Client: The target is a GNAT family acetyltransferase from Hyphomicrobiales: MNFAITEIEGEADDFAASLNAMLDAAALELDKPFIETPLHLRADAGDGALIGGLAACTMQGWLFVRYLVVAEGRRGSGLGRAMMLRAEEIARDRGLVGVYLDTFDFQAPRFYASMGYIECGRLPAAGGAPQRIWFAKTFQTSE

The starting antibody Fv, with HC and LC each numbered sequentially: VH: DVQLQESGPGLVKPSQSLSLTCSVTGYSITSPNLWSWIRQFPGNKLEWMGYISMNGNTLFNPSLKSRFSITRDTSKNQFFLKLNSVTTEDTATYYCTRENGDILAIDFWGQGTSVTVSS VL: DIQLTQTTSSLSASLGDRVTISCRASQDVNKYLNWYQQKPDGTVKLLIYYASNLQSGVPSRFTASGSGRDYSLAISNLEQEDIATYFCQQELTSTATFGGGTKLEIK

Here is the predicted structure of the unmutated complex.
Amino acid sequence: MNFAITEIEGEADDFAASLNAMLDAAALELDKPFIETPLHLRADAGDGALIGGLAACTMQGWLFVRYLVVAEGRRGSGLGRAMMLRAEEIARDRGLVGVYLDTFDFQAPRFYASMGYIECGRLPAAGGAPQRIWFAKTFQTSE
Amino acid sequence: DVQLQESGPGLVKPSQSLSLTCSVTGYSITSPNLWSWIRQFPGNKLEWMGYISMNGNTLFNPSLKSRFSITRDTSKNQFFLKLNSVTTEDTATYYCTRENGDILAIDFWGQGTSVTVSS
Amino acid sequence: DIQLTQTTSSLSASLGDRVTISCRASQDVNKYLNWYQQKPDGTVKLLIYYASNLQSGVPSRFTASGSGRDYSLAISNLEQEDIATYFCQQELTSTATFGGGTKLEIK
């Protein structure tokens, strides 16, 4: 079997997009299409300055939070918690099963633990490299 | 007004288990926050031992290995420390605490309870 | 885990003085650093969170600053009630750690 493996130099946005399209087509064929509906929250001060934000999307029945940022001068104000709670409310209203995210062990992971997120995985400790941690929270129904 | 109060024996013999109770008033232990045990050794060194979260999940300081556990009784608004196989090196003042997740700091401490491990 | 070093284990000052207490982390803690006051009777309270934010109910004579690995707590116009041991603590990582403490005495 003849083939070649070549490293592509520089940014290869079109190549990466073509691979994503191939995976999307395969997922559609399995009746599991990647339909990513965005959920973005913006927090602004009274003067209109951006003081925080949350960027997420739906991911196979979950809300995946890609980014949560609170401006340095606004930490400790409850803004991060408020954005996460709002995202959770919207995720429930959309019928999603829960919220998940990942963060590094040097990005204050105790914040998510304090909000009832459960660690569901982490990179092993290796050579002093930081460990990425995956957190998830499922929505429960009492019936 | 949130208050935390430790209770339990002040003296434990080596090789036995230490059990302490934290009674919390003014705030539910099932609300967002982390509930921790922290101990202070003779000579003032503080050690975070572990937490229990609002939904009962725990994380422990690796230094305690498998000797340590935290449990809770939500109907009594209490959480508990159990430390097995104690030695004289476990002699310390034990604090229960609330860590406020909005500020990522311990905003309430119990009064502390002194525990001596001695034969 | 992250070690916090308070190189001054004790210091003495006079009423009305200004003192500064230092804390150095073994790595960058990105301002996730808190300060606590432990009174002689063993009671502990939060003074400062996120490097420089004053906790509600704490007198404004307490200030703090720092970034990266180097942090400080300053106490102005020292009062008798400021006799205590002061601890720094980091919240950057999953395992919280404390400095060794700095005992302040008023002469």

Consultant: Every structure and binding effect here is a computational call from a prediction model, not a measurement.

Client: The first trial puts glycine in place of HC Ser36. What happens?

Consultant: The predicted effect is neutral. Ser36 only grazes target Arg110, and glycine makes no lasting contact, so there seems little to lose. The starting design remains the template.

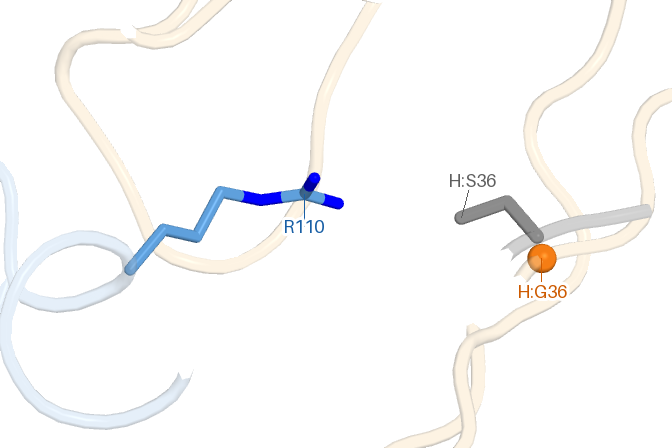
Glycine in place of HC Ser36 near target Arg110, with old side chains gray, new ones orange and target residues blue. These views use one predicted model apiece and draw its polar contacts as dashes; a bond that most other predictions lack is treated as absent in the text.

Client: What about histidine in place of HC Asn33?

Consultant: It is predicted to improve binding, and joins the template. Both residues in this CDR-H1 position hydrogen-bond to target Ser114, backbone to backbone, so the contacts leave the gain unexplained.

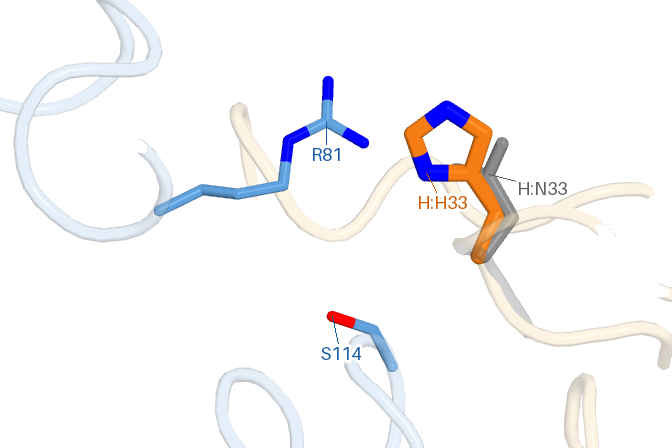
Histidine in place of HC Asn33, with target Arg81 and Ser114.

Client: Next, serine in place of LC Leu92 and leucine in place of LC Ser94?

Consultant: The pair is predicted to stabilize the complex, and both CDR-L3 mutations carry forward. Ser92 trades leucine's contact with target Phe106 for a hydrogen bond to its backbone, keeping the backbone bond to Ala108. Leu94 gives up hydrogen bonds to target Asp105, keeps the backbone bond to Arg110, and lies against Pro109, Arg110 and Phe135. Covering that largely nonpolar surface may help, but neither mutation can be credited alone.

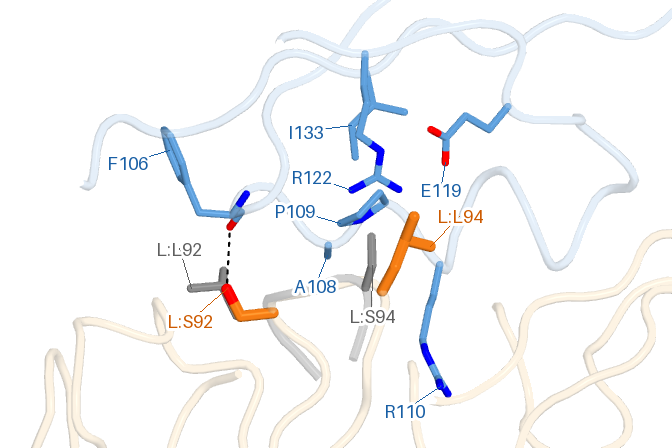
Serine in place of LC Leu92 and leucine in place of LC Ser94, with target residues including Phe106, Pro109 and Arg110.

Client: And glutamine in place of HC Leu34?

Consultant: The predicted effect is strongly negative, so leucine stays. It nestles against target Arg110, Ala113 and Ser114, whereas glutamine reaches only Ser114. Glutamine hydrogen-bonds to that residue's backbone, but HC His33 loses its own bond there. A new polar contact apparently cannot replace the snug nonpolar fit.

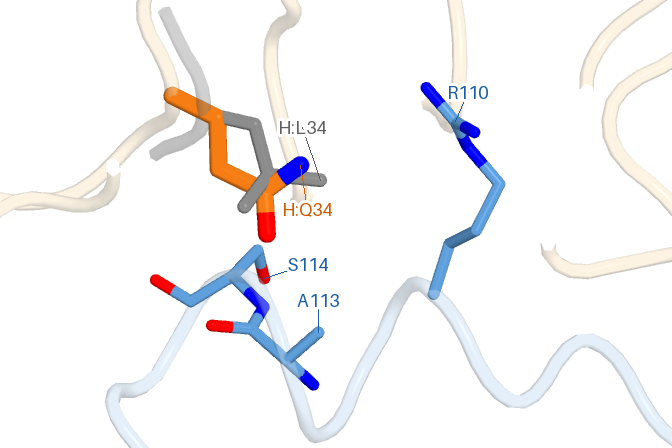
Glutamine in place of HC Leu34, with target Arg110, Ala113 and Ser114.

Client: How about tyrosine in place of HC Gly101, with proline in place of LC Lys31?

Consultant: They are predicted to impair binding severely, and are dropped. Glycine just brushes target Phe111 and Ser114; tyrosine presses against both and hydrogen-bonds to Arg81. However, HC Asp102 loses its salt bridge to Arg81, proline forfeits lysine's salt bridge to target Glu72, and LC Tyr50 loses hydrogen bonds to Glu72 and Arg75. Those polar losses may outweigh the added contact.

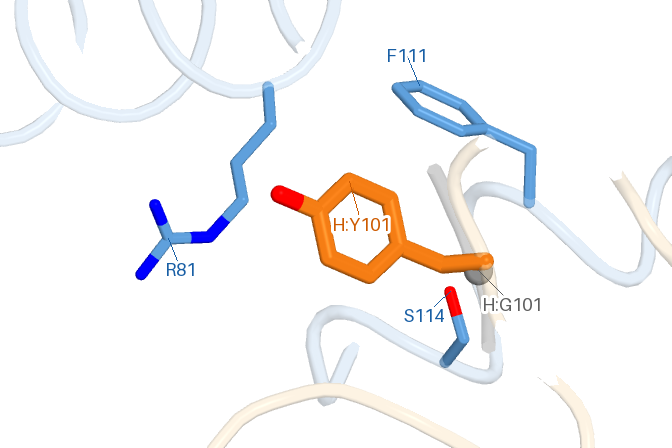
Tyrosine in place of HC Gly101, with target Arg81, Phe111 and Ser114.

Client: What of serine in place of both HC Asn55 and LC Leu94?

Consultant: The design is level by the score, and the template stands. The shorter Ser55 loses asparagine's hydrogen bond to the backbone of target Gly116. Ser94 keeps the backbone bond to Arg110 but lets go of Pro109 and Phe135. Those lost contacts seem dispensable here, which cautions against crediting Leu94 for the earlier gain.

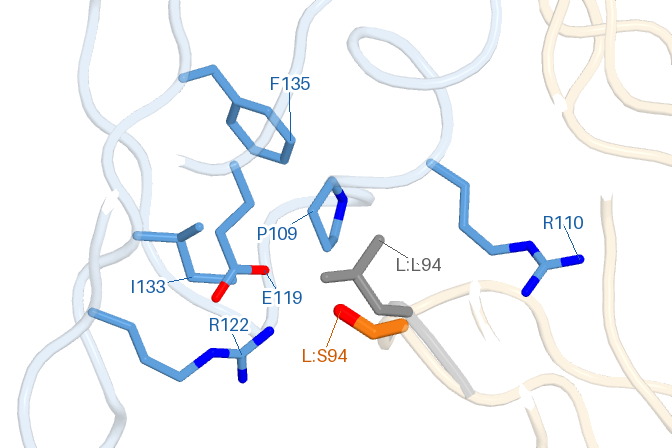
Serine in place of LC Leu94, with target residues including Pro109, Arg110 and Phe135.

Client: Now phenylalanine in place of HC Leu34, and arginine in place of LC Lys31?

Consultant: That is far inferior by the score, so neither is kept. Phenylalanine retains leucine's contacts with target Arg110 and Ser114 but misses Ala113, while arginine preserves the salt bridge to Glu72. The ring may fit poorly, though this trial cannot apportion the loss.

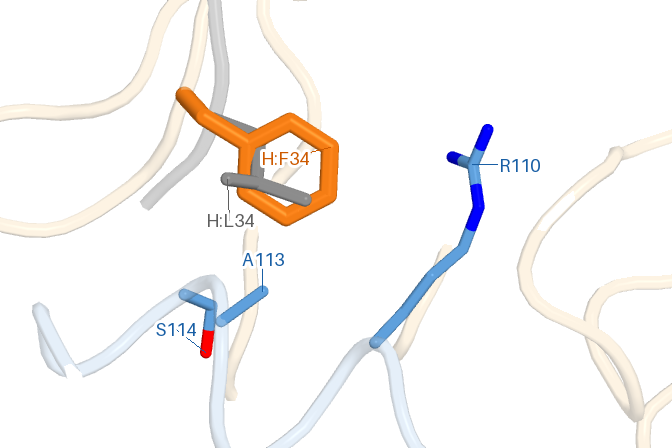
Phenylalanine in place of HC Leu34, with target Arg110, Ala113 and Ser114.

Client: Suppose we take alanine in place of HC Tyr51 and tyrosine in place of LC Leu94?

Consultant: The pair is predicted to destabilize the complex, and is set aside. Alanine loses Tyr51's contact with target Ala113, although HC Leu59 now touches it. Tyr94 holds the backbone bond to Arg110 but loses leucine's nonpolar contacts. Serine shed those too without evident cost, so the trouble may be tyrosine's bulk at 94 or the missing ring at 51.

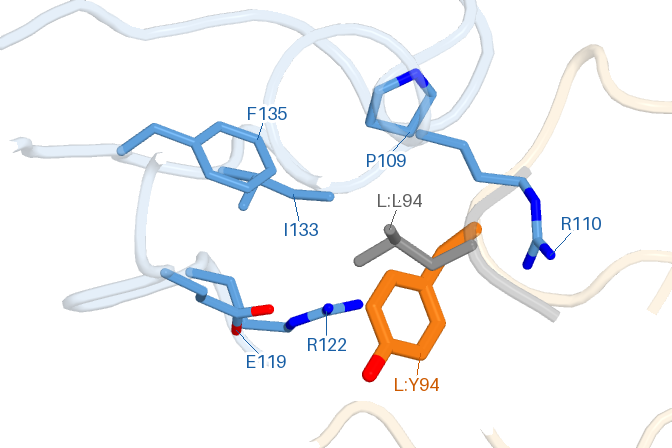
Tyrosine in place of LC Leu94, with target residues including Pro109, Arg110 and Phe135.

Client: And arginine in place of HC Gly101, with lysine in place of LC Tyr50?

Consultant: The predicted effect is heavily negative, and the template is unchanged. The binder cannot be placed reliably, so the new contacts are unknown. Tyr50 normally rests against target Glu72 and Arg75 and hydrogen-bonds to both, while Gly101 lies near Phe111 and Ser114. Adding positive charge to a site rich in arginines could be the problem, as could crowding or losing the ring.

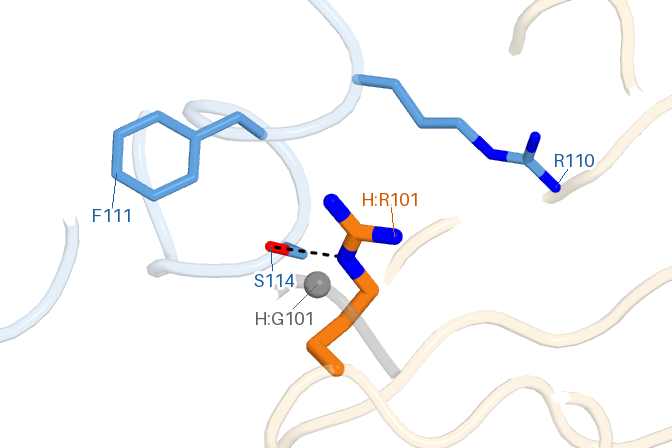
Arginine in place of HC Gly101, with target Arg110, Phe111 and Ser114.

Client: What does phenylalanine in place of HC Leu34 do alone?

Consultant: It is predicted to impair binding, so leucine remains. Contact with target Ala113 again disappears, HC His33 loses its bond to Ser114, and HC Met54 comes away from Met115 and Gly116. Taken with glutamine, this suggests that shape matters as well as hydrophobicity. The loss was larger alongside LC Arg31, hinting that arginine adds a cost despite its salt bridge.

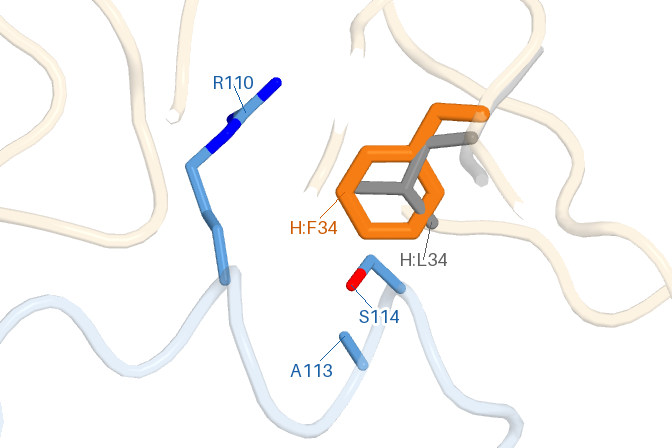
Phenylalanine in place of HC Leu34 as a single mutation, with target Arg110, Ala113 and Ser114.

Client: How about threonine in place of HC Asn57 and tyrosine in place of HC Asp102?

Consultant: They are predicted to destabilize the complex greatly, and are discarded. No trustworthy arrangement emerges. In the template, Asn57 touches target Ile118, while Asp102 lies against Gly78 and forms a salt bridge with Arg81. Removing that charge is a plausible cause, but is not isolated.

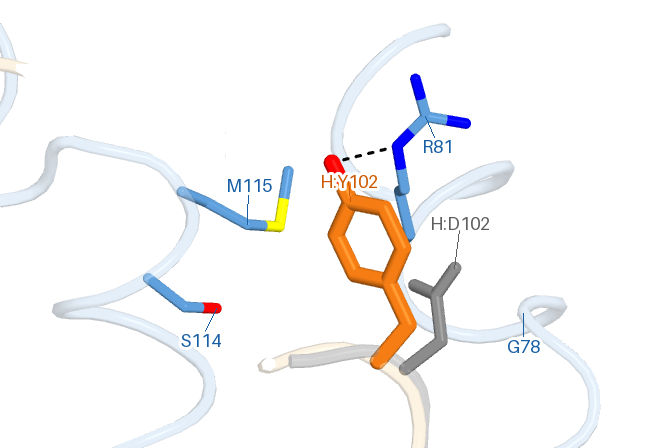
Tyrosine in place of HC Asp102, with target Gly78, Arg81, Ser114 and Met115.

Client: And glutamine in place of HC His33?

Consultant: Binding is predicted to stay about the same, and histidine is retained. The backbone bond to target Ser114 persists. Asparagine makes it too, so it cannot explain why these side chains fare differently.

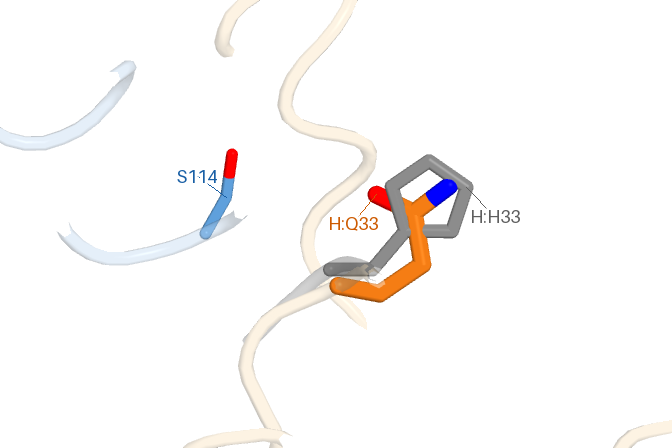
Glutamine in place of HC His33, with target Ser114.

Client: What about phenylalanine in place of LC Tyr32?

Consultant: The predicted effect is negligible, so the template keeps tyrosine. Either CDR-L1 ring rests on target Ala108, suggesting that the hydroxyl contributes little.

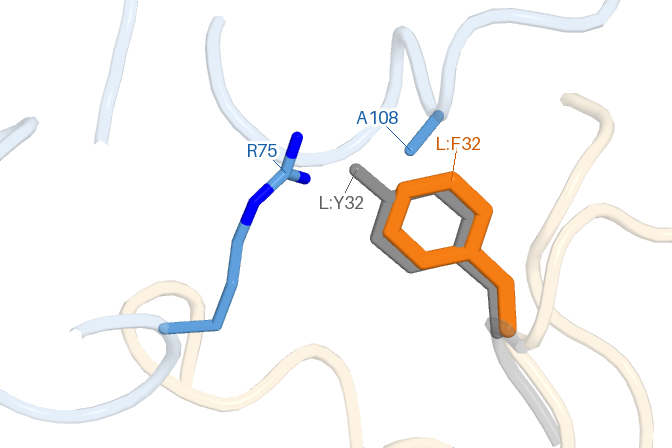
Phenylalanine in place of LC Tyr32, with target Arg75 and Ala108.

Client: Then leucine in place of HC Asn55, and valine in place of LC Thr93?

Consultant: They roughly tie with the template by the score, and are not adopted. Leucine still touches target Gly116 and exchanges Ile118 for Lys137, but loses the hydrogen bond, which again seems optional. Valine, like threonine, only skims target Asp105, Pro109 and Arg110.

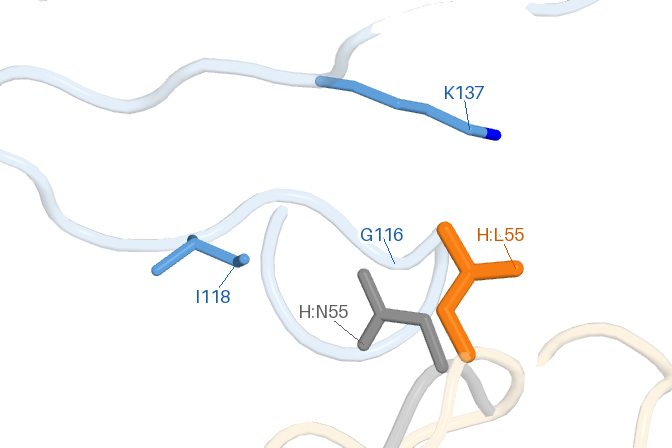
Leucine in place of HC Asn55, with target Gly116, Ile118 and Lys137.

Client: And aspartate in place of HC Glu99, with lysine in place of HC Ile103?

Consultant: The predicted effect is positive, and both CDR-H3 mutations enter the template. The shorter aspartate keeps the salt bridge to target Arg110 with less surrounding contact, and lysine touches Gly76 as isoleucine did. Elsewhere, HC Leu104 gains contact with target Ala108, LC Glu91 settles against Arg110, and LC Asn53 hydrogen-bonds to the backbone of Arg75, although LC Ser92 loses its bond to Phe106. The gain may come from this resettling, with neither mutation separable.

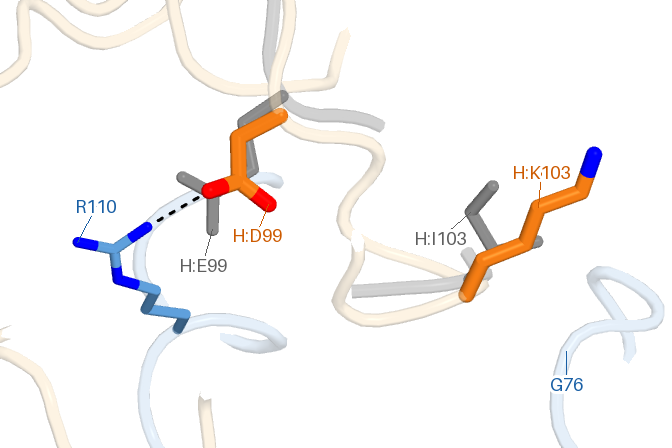
Aspartate in place of HC Glu99 and lysine in place of HC Ile103, with target Gly76 and Arg110.

Client: Which design is best overall?

Consultant: That one, carrying HC His33, Asp99 and Lys103 with LC Ser92 and Leu94. It is far superior to the start by the score, and its interface is confidently predicted. Its sequence is: VH: DVQLQESGPGLVKPSQSLSLTCSVTGYSITSPHLWSWIRQFPGNKLEWMGYISMNGNTLFNPSLKSRFSITRDTSKNQFFLKLNSVTTEDTATYYCTRDNGDKLAIDFWGQGTSVTVSS VL: DIQLTQTTSSLSASLGDRVTISCRASQDVNKYLNWYQQKPDGTVKLLIYYASNLQSGVPSRFTASGSGRDYSLAISNLEQEDIATYFCQQESTLTATFGGGTKLEIK

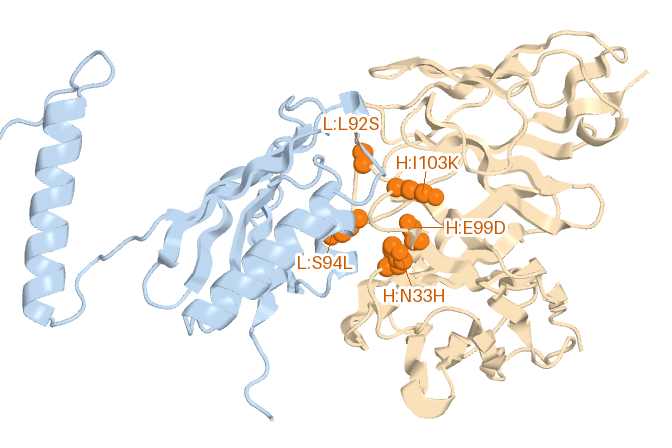
The whole final complex, with the target pale blue, the binder pale orange and side chains differing from the start as orange spheres.

Client: So what does this target want from a binder?

Consultant: The predictions favor surrounding target Arg110 with acids at HC 99 and LC 91, and with nonpolar side chains at HC Leu34, Trp48 and Leu104. Leucine at HC 34, which also covers target Ala113 and Ser114, is the clearest preference. Beside it, HC 33 favors histidine or glutamine over asparagine.

Around that center, the favored designs pair HC Asp102 with target Arg81, LC Lys31 with Glu72, and LC Tyr50 with Glu72 and Arg75. Either aromatic ring tried serves at LC 32, while HC 36, HC 55 and LC 93 appear tolerant.

The predictions argue against glutamine or phenylalanine at HC 34. Less certainly, since these mutations came in pairs, they discourage enlarging HC Gly101, replacing HC Asp102, LC Lys31 or LC Tyr50, and combining alanine at HC 51 with tyrosine at LC 94.